User: A binder for this site must cover a greasy helix face while accommodating the charged and polar side chains around it. The target is the Mut7-C RNAse domain-containing protein from Candidatus Bathyarchaeota archaeon.

Target sequence: MGDPSFILDGMLGSLARWLRIAGYDSIYYRGLDDNLLLVEIMSFSRIMLTRDRELFQRSQKLGLRSMYLESEEVKVQLSHLKTELGVELSATNSRCPRCNGSLRKTPKADVQDLVPAESFNAFDEFWVCGTCSRAYWKGSHWEKIRETLDST

Starting minibinder, 93 residues: MEKFIEQLRKVAREQLGFTEERIERLVRLLLSNESVQKVFEEVYKEDFGFTEEELDEYVENPENARKLAAYFLISLIDKYDLTLEEFKRLLEQ

How do they meet?

Model: Every structure and outcome here is computed, and none is measured. Binder helix 5 lays Ala70, Tyr71, Ile74 and Ile77 across a patch that includes target Val39, Met42 and Leu62. From helix 1, binder Gln15 and Leu16 also reach Met42. At the rim, binder Asp78 and Asp81 form salt bridges with target Arg58 and Lys61, respectively. Each trial mutates the incumbent, meaning the best binder so far.

User: Should Tyr71→Met + Ile74→Thr + Asp81→Thr + Leu84→Phe bind worse than the start?

Model: Yes, it is predicted to bind far worse, and no reliable complex emerges. Binder Tyr71 loses the hydroxyl that bonds to target Asp33, position 74 turns more polar, and the charge facing target Lys61 disappears. Any of these could contribute.

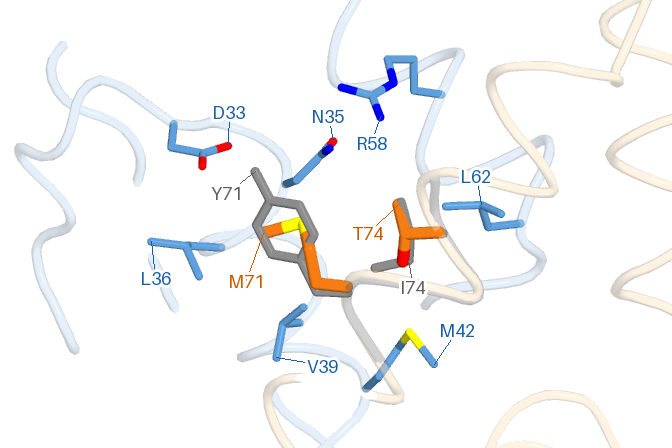
Ile74→Thr and Tyr71→Met overlaid on the earlier pose near target Asp33, Val39 and Met42, with old side chains gray, new ones orange and target residues blue. Here and below, any dashes link polar atoms that lie close in one sampled model; some don't hold up in repeat predictions, and the text doesn't count them.

User: What does Ala70→Ser do to affinity?

Model: It leaves predicted affinity about the same, so the start remains the incumbent. Serine keeps alanine's contacts with target Val39 and Met42 and adds a hydrogen bond to target Ser43. Contacts also appear elsewhere, without a clear benefit.

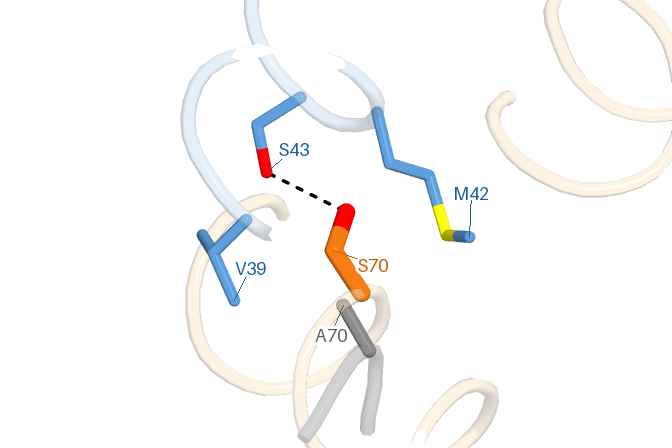
Ala70→Ser beside target Val39, Met42 and Ser43.

User: Explain briefly how Gln15→Lys changes binding.

Model: Modelled binding stays much as it is, and the mutation is dropped. Lysine still lies against target Met42 and adds a hydrogen bond to the backbone of target Ser43. Both side chains offer a carbon stem with a polar tip, which may make them interchangeable here.

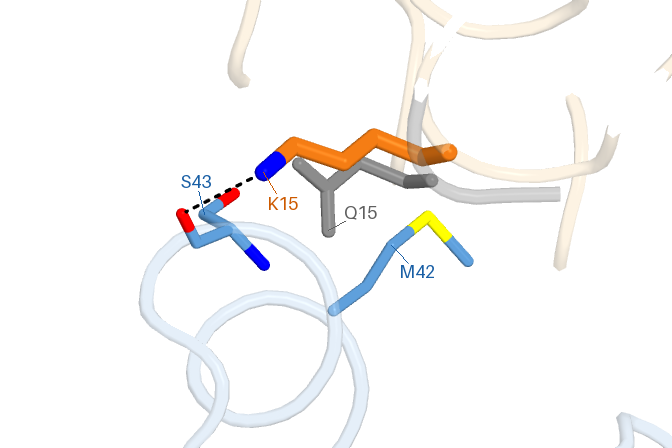
Gln15→Lys beside target Met42 and Ser43.

User: Would Val11→Ala + Phe48→His + Ile74→Val + Ser75→Asp weaken binding?

Model: Yes, greatly, by prediction, and the binder has no dependable placement. Binder Val11, Phe48 and Ser75 only graze the target, whereas Ile74 nestles among target Leu38, Val39, Met42 and Leu62. Shortening it is a plausible cause, though this trial cannot isolate it.

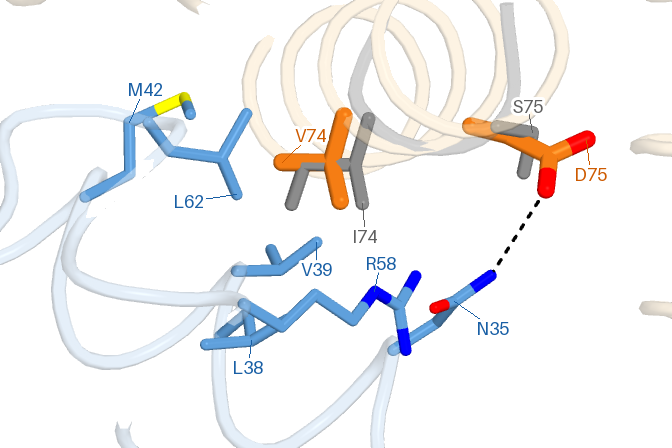
Ile74→Val and Ser75→Asp near target Asn35, Leu38, Val39, Met42 and Leu62.

User: How does Leu84→Met affect affinity?

Model: Computed affinity hardly moves, so leucine stays. In binder helix 6, either residue touches target Leu62 and makes a backbone-to-backbone hydrogen bond with target Lys61. Flexible, nonpolar methionine seems an adequate substitute.

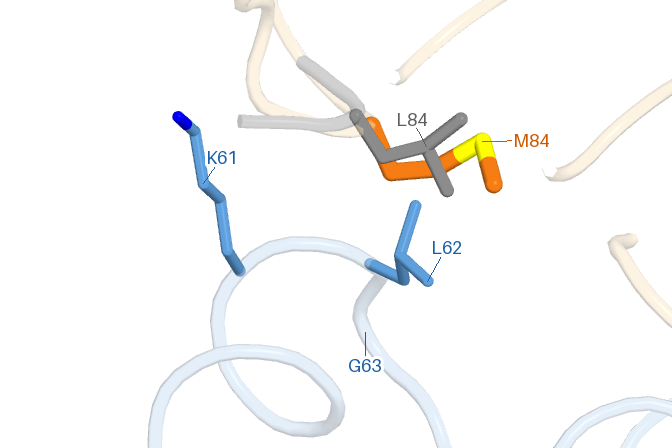
Leu84→Met beside target Lys61, Leu62 and Gly63.

User: Describe how Ala70→Val + Tyr71→Leu + Ile74→Lys + Asp81→Asn changes binding.

Model: It severely erodes predicted binding, leaving no convincing docked arrangement. Lysine would put a charge on the hydrophobic patch, where shedding water is costly. But the binder also loses an aromatic ring and its salt bridge to target Lys61, and gains bulk at position 70, so the cause is unresolved.

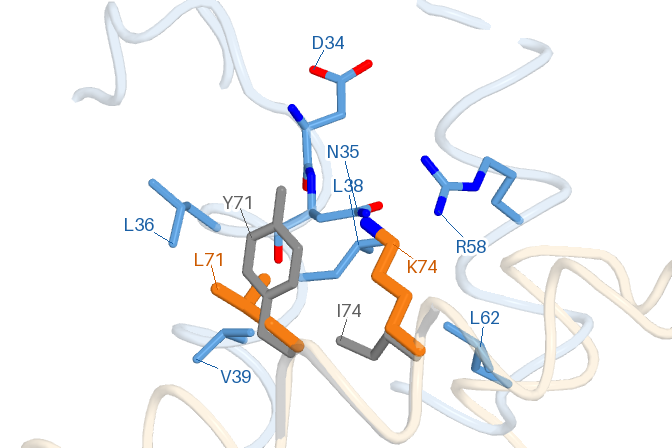
Ile74→Lys and Tyr71→Leu overlaid on the earlier pose near target Leu36, Leu38, Val39 and Leu62.

User: Should Leu84→Ile bind worse than the incumbent?

Model: Yes, it is expected to bind worse. The backbone bond to target Lys61 and the contact with target Leu62 both persist, so the contacts don't explain the drop. Isoleucine branches nearer the backbone than leucine or methionine, which may suit this helical position less well.

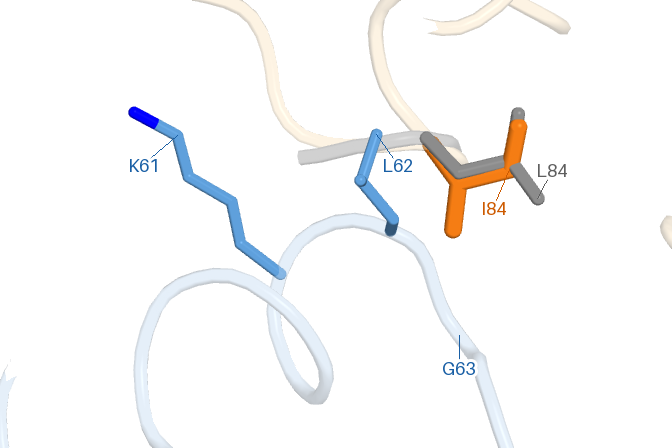
Leu84→Ile beside target Lys61, Leu62 and Gly63.

User: What happens to affinity with Leu16→Gly?

Model: Predicted affinity falls steeply, and the complex becomes uncertain. Glycine removes the side chain resting on target Met42 and favors helices poorly, so the damage could reflect lost packing, a looser binder helix 1, or both.

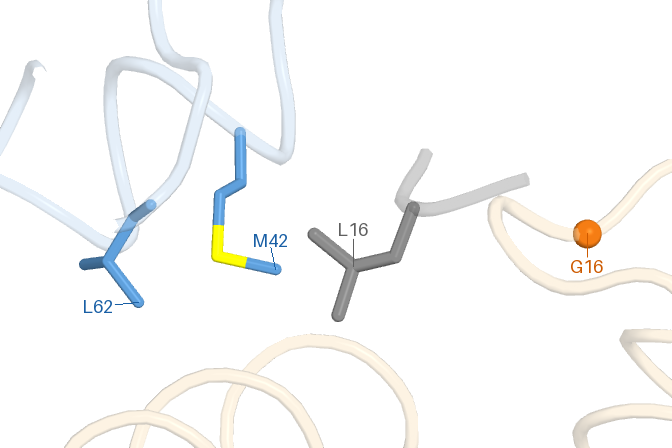
Leu16→Gly overlaid on the earlier pose near target Met42 and Leu62.

User: Sum up the effect of Leu16→Ala + Tyr71→Val + Asp78→Asn + Leu84→Gln.

Model: Modelled binding is much weaker, with no trustworthy placement, so the start is still the incumbent. The mutations shrink side chains covering target Met42 and Val39, neutralize the partner of target Arg58, and put a polar group by target Leu62. Their shares of the loss cannot be separated.

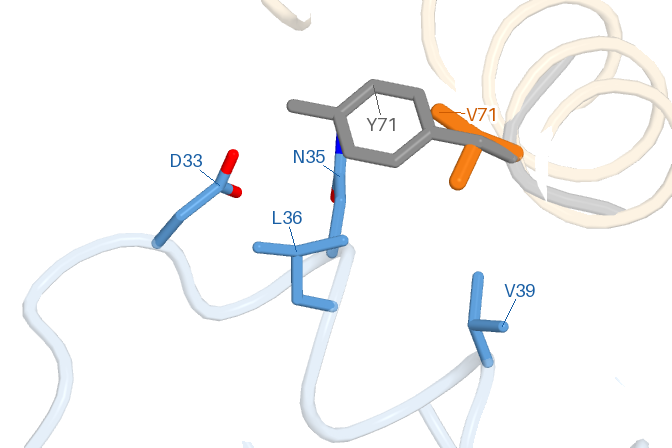
Tyr71→Val overlaid on the earlier pose near target Asp33, Asn35, Leu36 and Val39.

User: Is Phe40→Tyr + Glu46→Lys + Asp47→Glu + Leu84→Met likely to bind worse?

Model: No, it is predicted to bind better and becomes the incumbent. In binder helix 3, positions 40 and 46 make no lasting target contact, while Glu47 now approaches the like-charged target Asp33. Met84 keeps leucine's contacts and is neutral alone. Elsewhere, binder Val11, Gln15 and Glu63 gain contacts with target Met42, Ser45 and Phe44, respectively. Those also appear in an earlier neutral variant, so the contacts leave the gain unexplained.

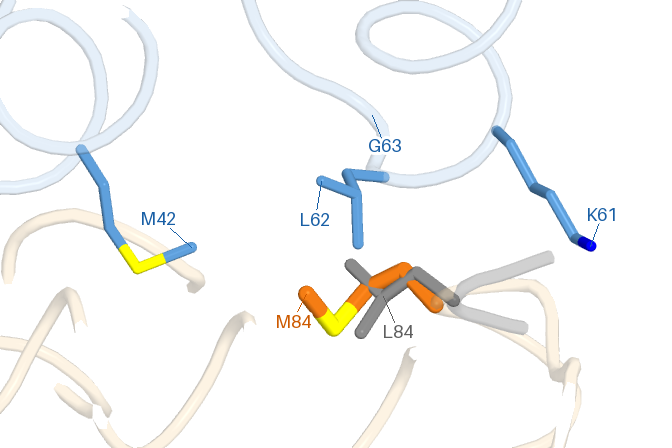
Leu84→Met near target Met42, Lys61 and Leu62.

User: What does Ala70→Ser do to affinity in this background?

Model: It raises predicted affinity and is carried forward. The small side chain still fits against target Val39 and Met42, and its hydroxyl bonds to target Ser43. That bond may help, but it also forms in the starting background without benefit, so the mutation's value seems to depend on the rest of the binder.

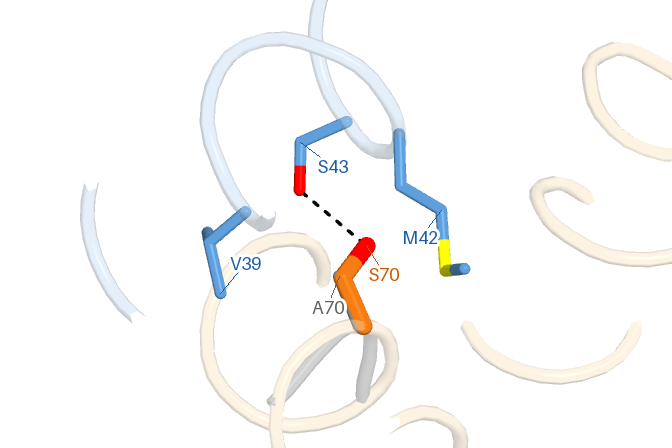
Ala70→Ser with target Val39, Met42 and Ser43.

User: How does Glu63→Asp change binding?

Model: It boosts computed binding and joins the incumbent. This helix 5 residue keeps its charge, loses a methylene group, and touches target Phe44 before and after. A shorter side chain may cost less to hold still, but the contacts themselves show no reason.

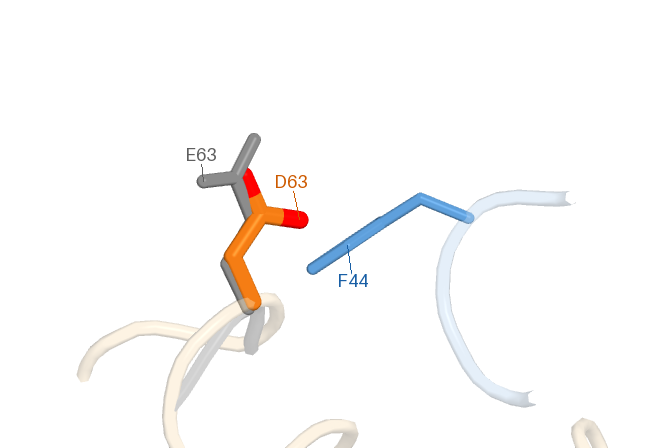
Glu63→Asp beside target Phe44.

User: Should Ser70→Met bind worse than that design?

Model: Yes, far worse in the prediction, so serine stays. Methionine touches target Val39, Met42 and Ser43 but gives up the hydrogen bond. Binder Val11, Gln15 and Asp63 also lose their respective contacts with target Met42, Ser45 and Phe44, suggesting that the extra bulk wedges the surfaces apart.

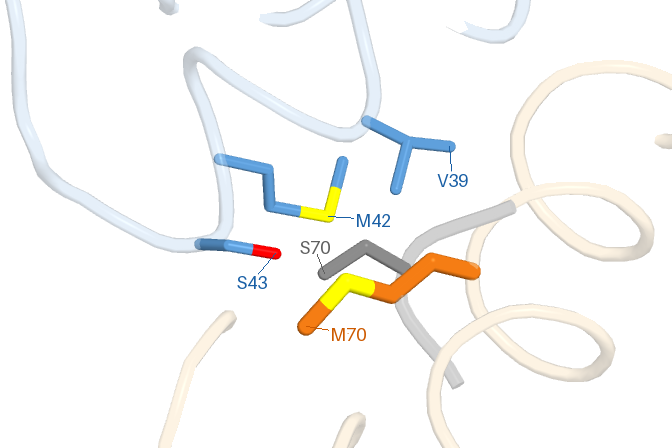
Ser70→Met beside target Val39, Met42 and Ser43.

User: How does affinity respond to Thr83→Asp?

Model: Expected affinity is about the same, and threonine stays. Either residue in this binder loop leans on target Lys61. The new charge forms no salt bridge, perhaps because binder Asp81 already pairs with that lysine.

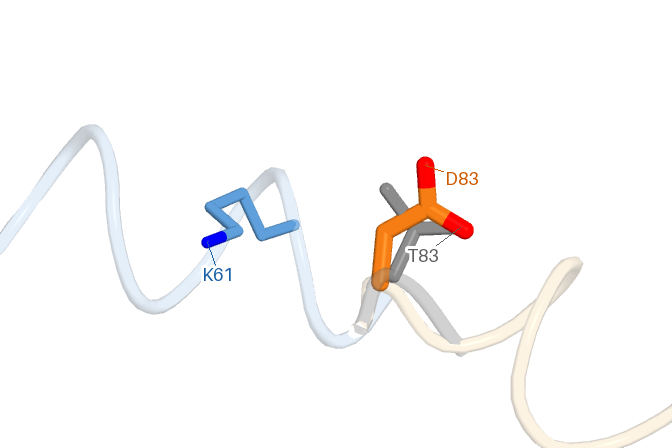
Thr83→Asp beside target Lys61.

User: Explain how Leu16→Glu + Lys67→Phe + Ser70→Ala + Leu73→Ile changes binding.

Model: It sharply erodes predicted binding, with no credible complex, and the incumbent stands. Binder Leu16 and Leu73 normally cover target Met42, while Lys67 lies along target Val39 and Phe44. A charge beside Met42 may be costly, and alanine cannot keep serine's bond to target Ser43, but no single mutation can be blamed.

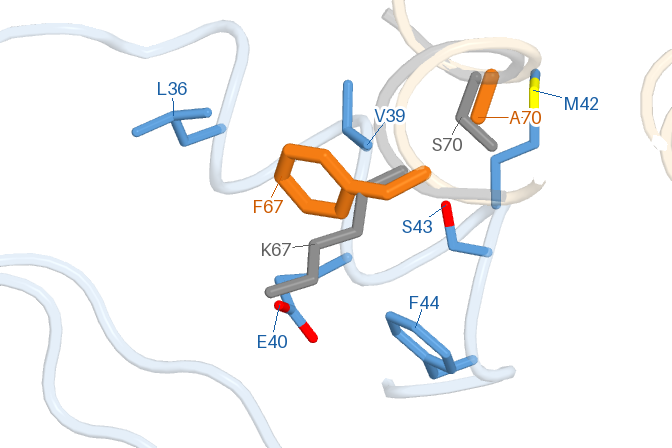
Lys67→Phe and Ser70→Ala near target Val39, Met42, Ser43 and Phe44.

User: Which design is best overall?

Model: The one carrying Phe40→Tyr + Glu46→Lys + Asp47→Glu + Glu63→Asp + Ala70→Ser + Leu84→Met. It is predicted to bind far better than the start, with a confidently modelled interface.

Final sequence: MEKFIEQLRKVAREQLGFTEERIERLVRLLLSNESVQKVYEEVYKKEFGFTEEELDEYVENPDNARKLASYFLISLIDKYDLTMEEFKRLLEQ

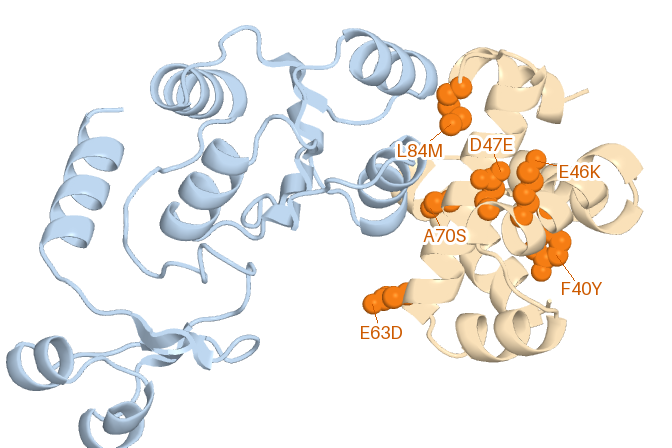
The whole final complex, with the target pale blue, the binder pale orange and side chains that differ from the start as orange spheres.

User: What does this target want from a binder?

Model: The predictions favor nonpolar cover for target Val39, Met42 and Leu62, supplied by binder Leu16, Tyr71, Leu73, Ile74 and Ile77, with leucine or methionine at 84. At the rim, the best design bonds Tyr71 to target Asp33 and Asn35, and pairs Asp78 and Asp81 with target Arg58 and Lys61, though none of those binder residues is tested alone.

They also favor a small residue at binder position 70, with serine ahead once the helix 3 mutations and Met84 are present, and aspartate over glutamate at 63. They disfavor glycine at 16, methionine's bulk at 70 and isoleucine at 84, along with combinations that shrink the central hydrophobic side chains or make them polar or charged.